User: How does a binder grip a surface where greasy side chains lie among charged groups and exposed backbone, which are costly to bury without partners? The target is the bacterial growth inhibitor PemK, and the binder is a nanobody.

Target: MGRLSGTIHPTLYGGDRRLDGQLKRGSVVTVAALGDYGKLRPAVVVQSDFFREHPSITLCLITSDLRDTPRFRLTVHPSPENGLQRPSQIMVDKIMTVSRDKMRDVIGRLDDKTMVEVNRTLALWVVLVNLLLPHC

Starting nanobody: QVQLQESGGGLVQPGGSLRLSCAASGDVSSIITAGWYRQSPGKQRELVATILRSGDTYHVYSVKGRFTISRENAKNAWYLQMNSLKPEDTGVYYCHAILRTWTESWGQGTQVTVSS

Predicted structure:
């Protein structure tokens, strides 16, 4: 049972815990982004679970409009667990923060392997780790 | 291209129960999630519960343990069992679906009133 750290009771993996409406890092949700002509967009929550009570949610958008941009897009195949319907890409360059009121439904969640890749790509995108630049 | 119709609303005393039903018609195979929203007086419409294609369910914290969403695929219908109703549950309840095209379909709403 891989879980992010936090204050969670020992019975979390019994019964209805997974069925709660709580947003978690790695949840795949839909958002009503402004200006999208009434269309929802799938997105993955990248906000730390430490901040789950915050009135805003930070996410990366997901698209099925695939492009060959390996440095800031991650390809994800559809599964019952992630709720995606077609081969898709997580767009790390389309990180955004929205009010909780813009979020619609949770539709699934990404597996831990994919979230490791998301974490690495985010670290590069926001320069949390400067592995590619020489010291001089 | 999907039509949704709610039924089962009404007036109930605190502590009582209601069961809401949503019937879907049209291009029902396009539905990827099914759910319920509500709008209380003076508030914005908010998610109450959703059921995924996988069968997993999500409920907002305020109704956890009291409301249960379920689905009957043979009838293209889903339900909201509402137990231990409180006055703050009063509002218009809408069934809701997200479609394969990433668009939404909404029902017309059914009034639920919890008062003595």
């Amino acid at each position: 049972m891989g879980r992010l750290s936090g204050t969670i009771h020992p019975t979390l993996y019994g019964g209805d815990r997974r069925l709660d409406g709580q947003l978690k890092r790695g949840s795949v949700v839909t958002v009503a982004a402004l200006g999208d002509y009434g269309k929802l967009r799938p997105a993955v929550v990248v906000q730390s679970d430490f901040f789950r009570e915050h009135p805003s949610i930070t996410l990366c958008l997901i698209t099925s409009d695939l492009r060959d941009t390996p440095r800031f897009r991650l390809t994800v195949h559809p599964s019952p667990e992630n709720g995606l319907q077609r081969p898709s890409q997580i767009m790390v360059d389309k990180i955004m923060t929205v009010s909780r009121d813009k979020m619609r439904d949770v539709i699934g969640r990404l597996d831990d392997k994919t979230m490791v890749e998301v974490n690495r790509t985010l670290a590069l995108w926001v320069v949390l780790v400067n592995l590619l630049l020489p010291h001089c | 291209q999907v039509q949704l119709q709610e039924s089962g609303g009404g007036l109930v005393q605190p502590g009582g129960s209601l069961r809401l039903s949503c019937a879907a018609s049209g291009d029902v195979s396009s539905i990827i999630t099914a759910g319920w929203y509500r709008q209380s007086p003076g508030k914005q419409r908010e998610l109450v519960a959703t059921i995924l294609r996988s069968g997993d369910t999500y409920h907002v914290y305020s109704v956890k343990g009291r409301f249960t969403i379920s689905r009957e695929n043979a009838k293209n219908a889903w339900y909201l069992q509402m137990n231990s109703l409180k006055p703050e549950d009063t509002g218009v309840y809408y069934c809701h679906a997200i479609l394969r095209t990433w668009t939404e379909s909404w029902g017309q709403g059914t009034q639920v009133t919890v008062s003595s």

Reply: It has to cover the greasy parts while replacing the hydrogen bonds that polar groups lose with water. Every structure and effect here is a prediction, and none is a measurement. Numbering runs sequentially along each chain, without an antibody scheme.

User: What does the first trial, with nanobody replacements T57S, H96Y and E104D, do?

Reply: Predicted affinity is far lower. The binder's E104, in CDR3, forms a salt bridge with target R104, which the shorter aspartate may struggle to reach. The variant has no reliable placement, though, so its contacts are unknown and blame is uncertain.

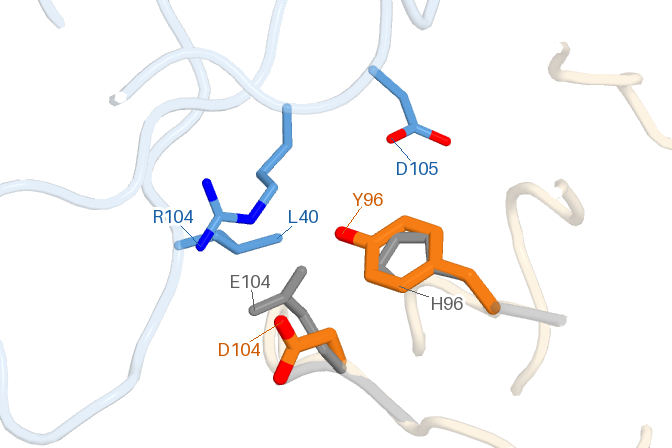
E104D and H96Y overlaid on the earlier pose near target L40, R104 and D105, with old side chains gray, new ones orange and target residues blue. Throughout, dashed lines are the polar contacts of just the one model drawn; a bond that most other predictions lack is treated as absent in the text.

User: And D56S, W102A and E104N?

Reply: They are predicted to impair binding severely, leaving no dependable pose. W102 in CDR3 lies against target T30, P42 and I107, a surface alanine could hardly cover. Asparagine also removes the charge facing target R104.

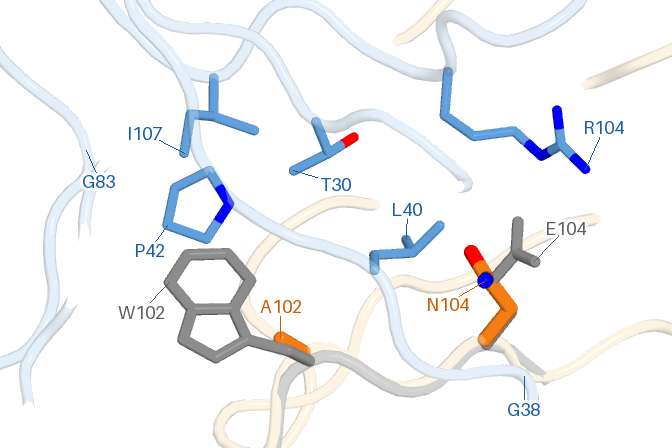
W102A and E104N overlaid on the earlier pose near target T30, P42 and R104.

User: What about R53Y, I98L and E104N?

Reply: This variant is much less likely to bind, by the model, and its position is unresolved. Besides the salt bridge, it risks R53's hydrogen bond to target Q85 and I98's fit against target T30, L40 and D105.

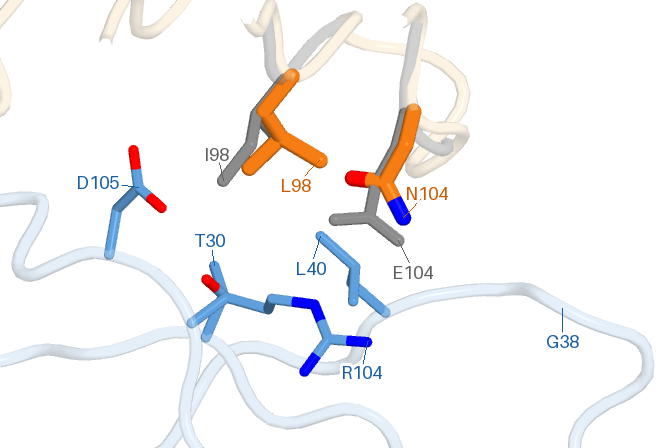
I98L and E104N overlaid on the earlier pose near target T30, L40 and R104.

User: I32P, R53Y and Y58W?

Reply: The combination is computed to be highly unfavorable, with no trustworthy complex. Proline may distort CDR1 where I32 meets target Q85, and tryptophan may crowd Y58's place against target G21 and V106.

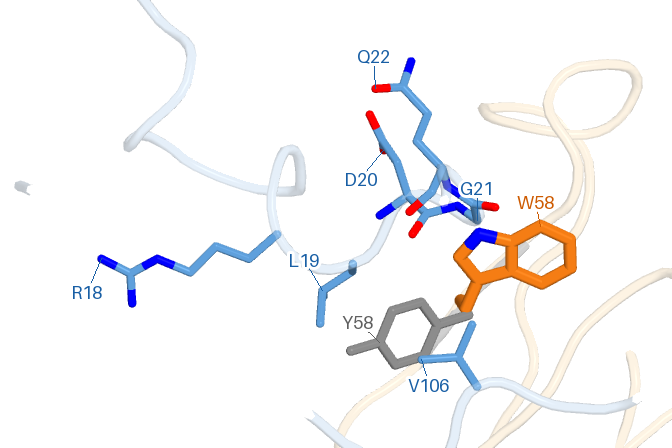
Y58W overlaid on the earlier pose near target G21 and V106.

User: How do D56S, T101H and W102R fare?

Reply: Expect a far weaker binder, which the model cannot place securely. T101 only grazes target K39, so the likelier culprit is arginine bringing charge to W102's largely apolar patch.

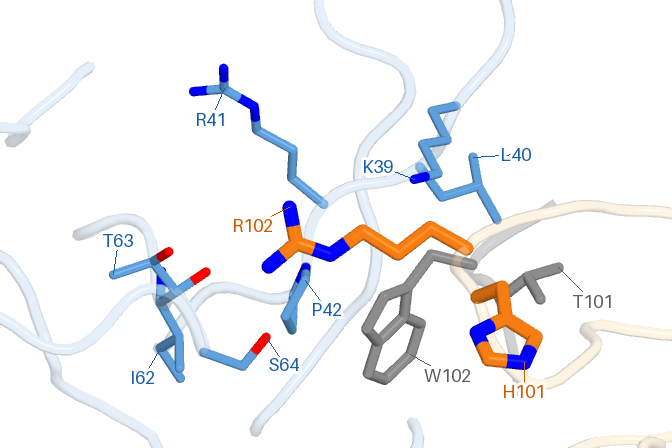
W102R and T101H overlaid on the earlier pose near target K39, L40 and P42.

User: A34M, I98F and W102G?

Reply: Predicted affinity drops sharply, and no clear pose emerges. A34 has no lasting target contact, but I98 and W102 both cover target T30. Enlarging one and stripping the other plausibly spoils their joint fit.

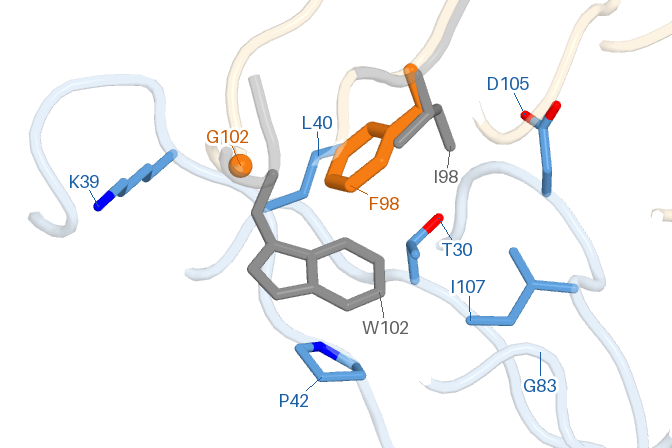
W102G and I98F overlaid on the earlier pose near target T30, L40 and P42.

User: What happens with I32R, S54V and E104T?

Reply: Binding is predicted to be greatly impaired, and the docking is uncertain. Threonine cannot form a salt bridge with target R104, while arginine puts a charge where I32 meets target Q85. S54 has no steady contact to lose.

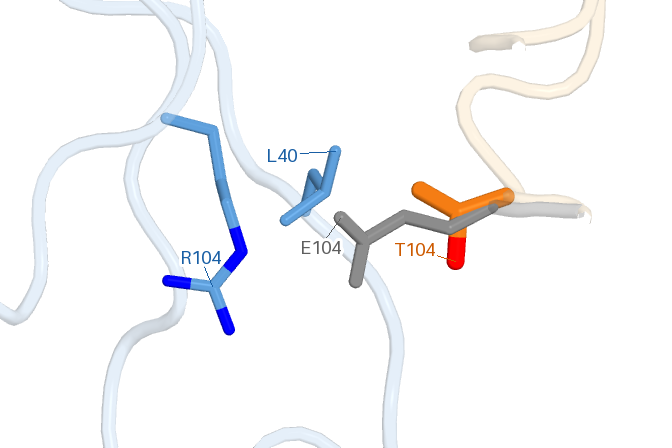
E104T overlaid on the earlier pose near target L40 and R104.

User: Y58W, H59K and T101I?

Reply: By the model, binding is far less likely, without a reliable arrangement. H59 and T101 merely brush the target, so suspicion falls on the larger ring at CDR2 position 58.

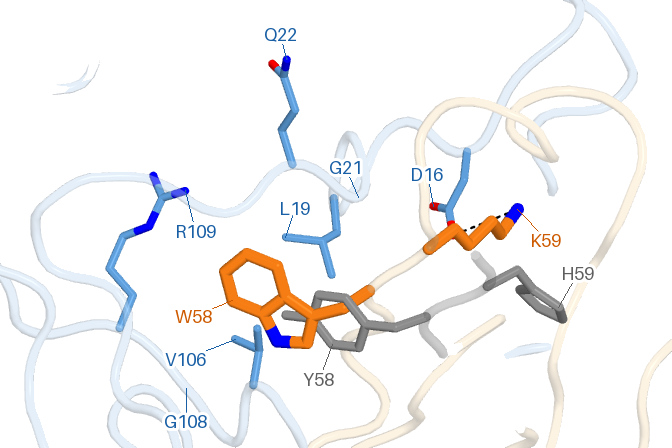
Y58W and H59K with target G21, Q22 and V106.

User: And D56L, Y58E and H59N, all in CDR2?

Reply: These are computed to be strongly unfavorable, with no settled pose. Leucine seems a reasonable partner for target L19, which D56 touches, but glutamate trades the ring against target V106 for a charge.

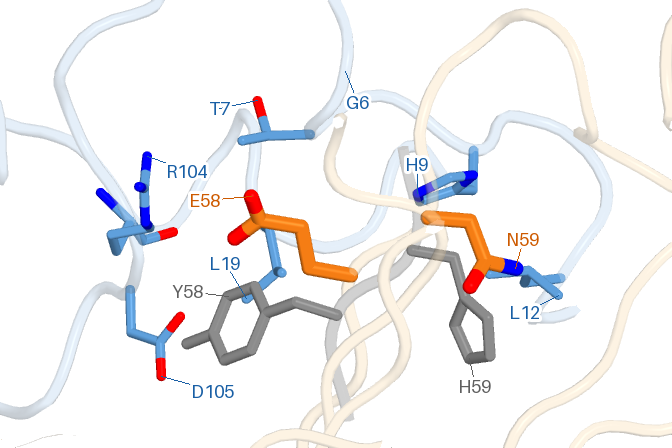
Y58E and H59N with target L12, L19 and D105.

User: What of T33A, T57V and Y58F?

Reply: The result is expected to be a much weaker binder, again of uncertain placement. Alanine shortens the CDR1 side chain touching target I107, and phenylalanine drops Y58's hydroxyl. The starting contacts don't explain so large a loss.

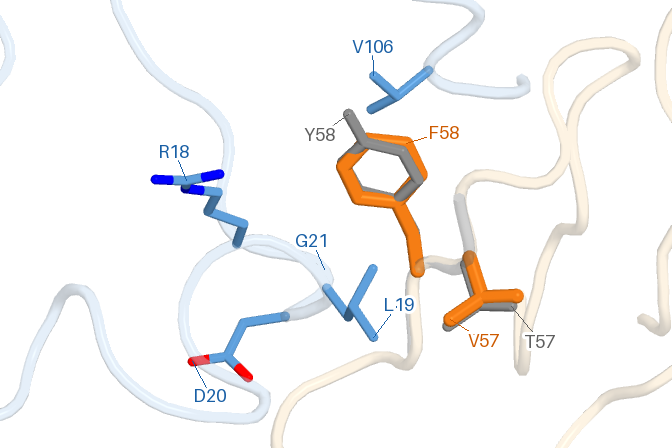
Y58F and T57V overlaid on the earlier pose near target L19, G21 and V106.

User: I32R, T33V and I98P?

Reply: Predicted affinity is much lower, and no pose is credible. Valine keeps T33's size, but proline could bend CDR3 and disrupt I98's contact with target T30, L40 and D105.

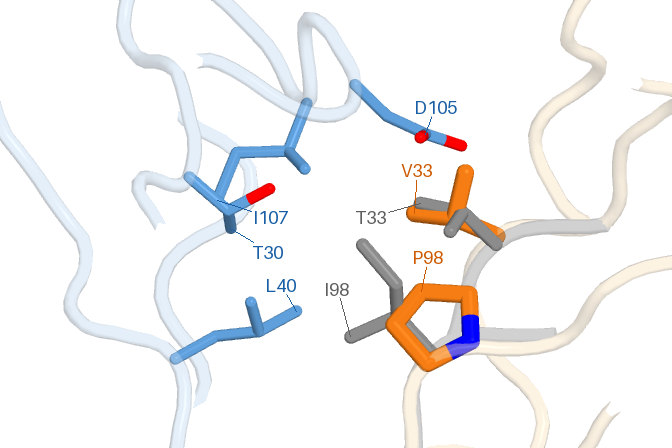
I98P and T33V overlaid on the earlier pose near target L40, D105 and I107.

User: I32T, H59G and E104F?

Reply: They are predicted to impair binding heavily, leaving the complex ill defined. Phenylalanine might cover target L40, as E104 does, but offers target R104 no countercharge. Glycine may also loosen CDR2.

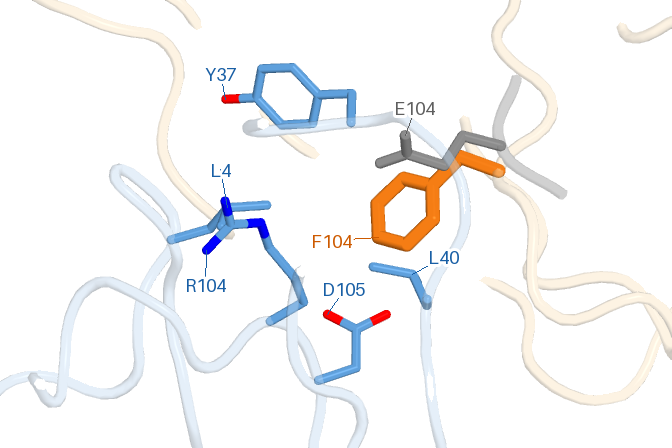
E104F with target L40, R104 and D105.

User: What do T50N, D56I and T57F do?

Reply: They are predicted to improve binding greatly, and the variant becomes the running best. In CDR2, T57 only skims target R18 and L19, whereas F57 rests on L19 and D20 and forms a backbone hydrogen bond with G21. I56 offers target L19 an apolar neighbor in place of an acid. N50 trades threonine's hydrogen bond to target D105 for one to the V106 backbone.

The pose shifts: binder T33 and Y37 add contacts with target D105, while I32 leaves Q85. Better burial of L19 and backbone pairing plausibly help, but no replacement earns the credit alone.

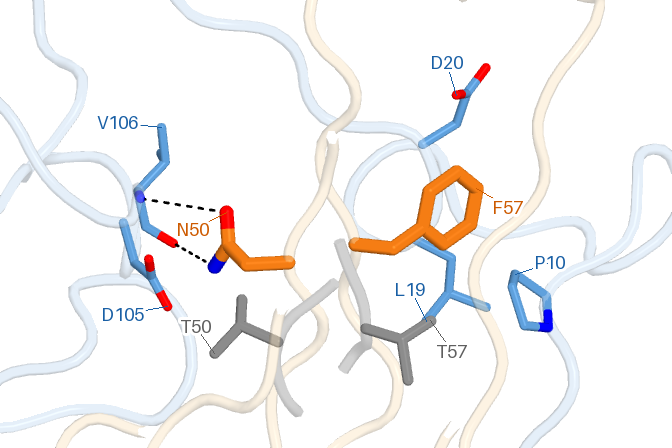
T57F and T50N with target L19, D20, D105 and V106.

User: Building on that, L52V, R53N and R100Y?

Reply: Predicted affinity is higher, so these are carried forward in the running best. The smaller V52 keeps leucine's contact with target I107, and binder I32 regains Q85. Position 53 has no steady contact before or after, and Y100 loses arginine's faint touch on target Q85. The contacts do little to explain the gain.

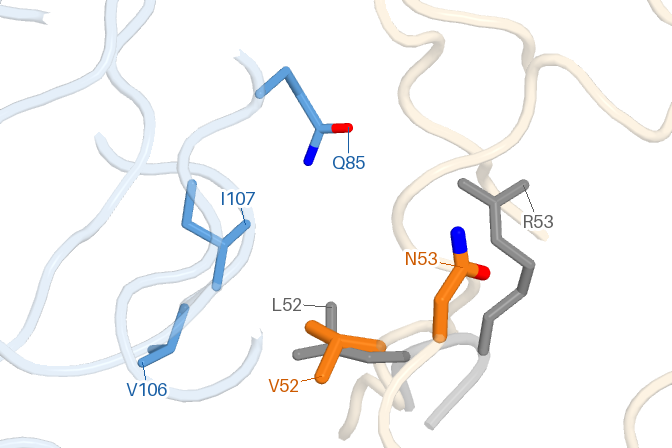
L52V and R53N with target Q85, V106 and I107.

User: G55N, F57T and T101S?

Reply: Compared with the running best, this is expected to be a far weaker binder. F57 covers target L19 and D20 and now pairs with the backbone of L19 and G21; threonine keeps only a glancing contact, suggesting that the ring supports this pairing. N55 and S101 hardly engage the target. The pose moves, and binder T33 loses target D105 and I107.

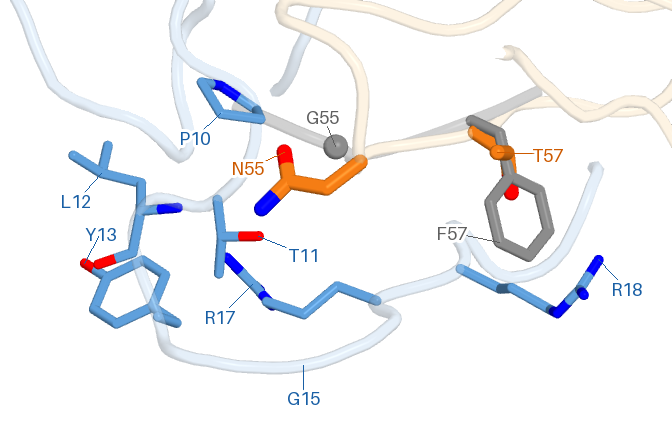
F57T and G55N with target Y13, G15 and R18.

User: F57K, H96P and W102H?

Reply: This set is computed to be very unfavorable, with no dependable pose. Lysine replaces the ring on target L19, proline removes the hydrogen bond H96 now makes to target D105, and histidine is smaller and more polar than W102.

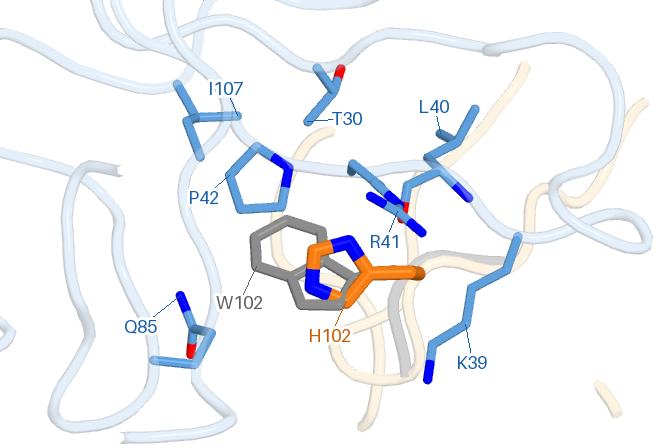
W102H overlaid on the earlier pose near target T30, P42 and I107.

User: G55V, F57L and Y58L?

Reply: The variant is less likely to bind, by the model, and the running best stands. V55 gains target R17, L19 and P80, but L57 moves from target L19 and D20 to G21 and I107. L58 takes over the backbone bond to target G21 while losing tyrosine's contacts with Q22 and V106. As the pose shifts, framework Q44 also loses target D101. Apolar bulk alone apparently cannot substitute for these rings.

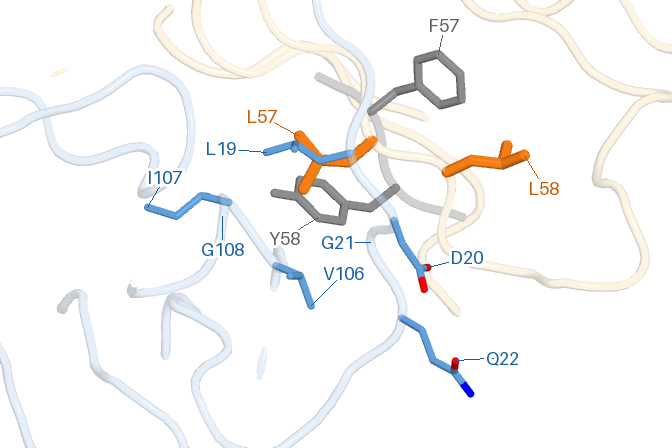
F57L and Y58L with target L19, G21, V106 and I107.

User: Which design is best overall, and what does this target want?

Reply: The best carries T50N, L52V, R53N, D56I, T57F and R100Y. It has a confidently modelled interface and far higher predicted affinity than the start.

Final nanobody: QVQLQESGGGLVQPGGSLRLSCAASGDVSSIITAGWYRQSPGKQRELVANIVNSGIFYHVYSVKGRFTISRENAKNAWYLQMNSLKPEDTGVYYCHAILYTWTESWGQGTQVTVSS

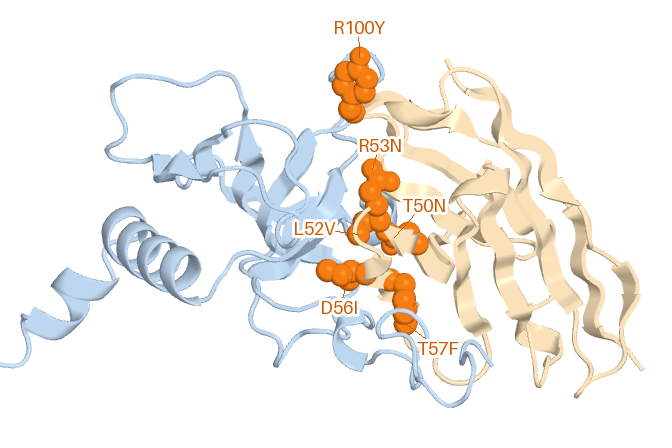
The whole final complex, with the target pale blue, the binder pale orange and side chains that differ from the start as orange spheres.

The predictions favor apolar cover in two areas. In CDR2, I56 and aromatic F57 cover target L19, with backbone pairing to L19 and G21, while Y58 meets target Q22 and V106 and V52 touches I107. In CDR3, I98 and the large W102 cover target T30 and L40, with W102 also reaching P42 and I107 and bonding to the L40 backbone.

They also favor polar partners: binder T33, Y37 and H96 for target D105, N50 for the V106 backbone, Q44 for D101, and acidic E104 for R104.

They argue against shrinking or charging W102, reshaping I98, shortening or neutralizing E104, and replacing the rings at 57 and 58. Since replacements always come in groups, each of these preferences remains an inference.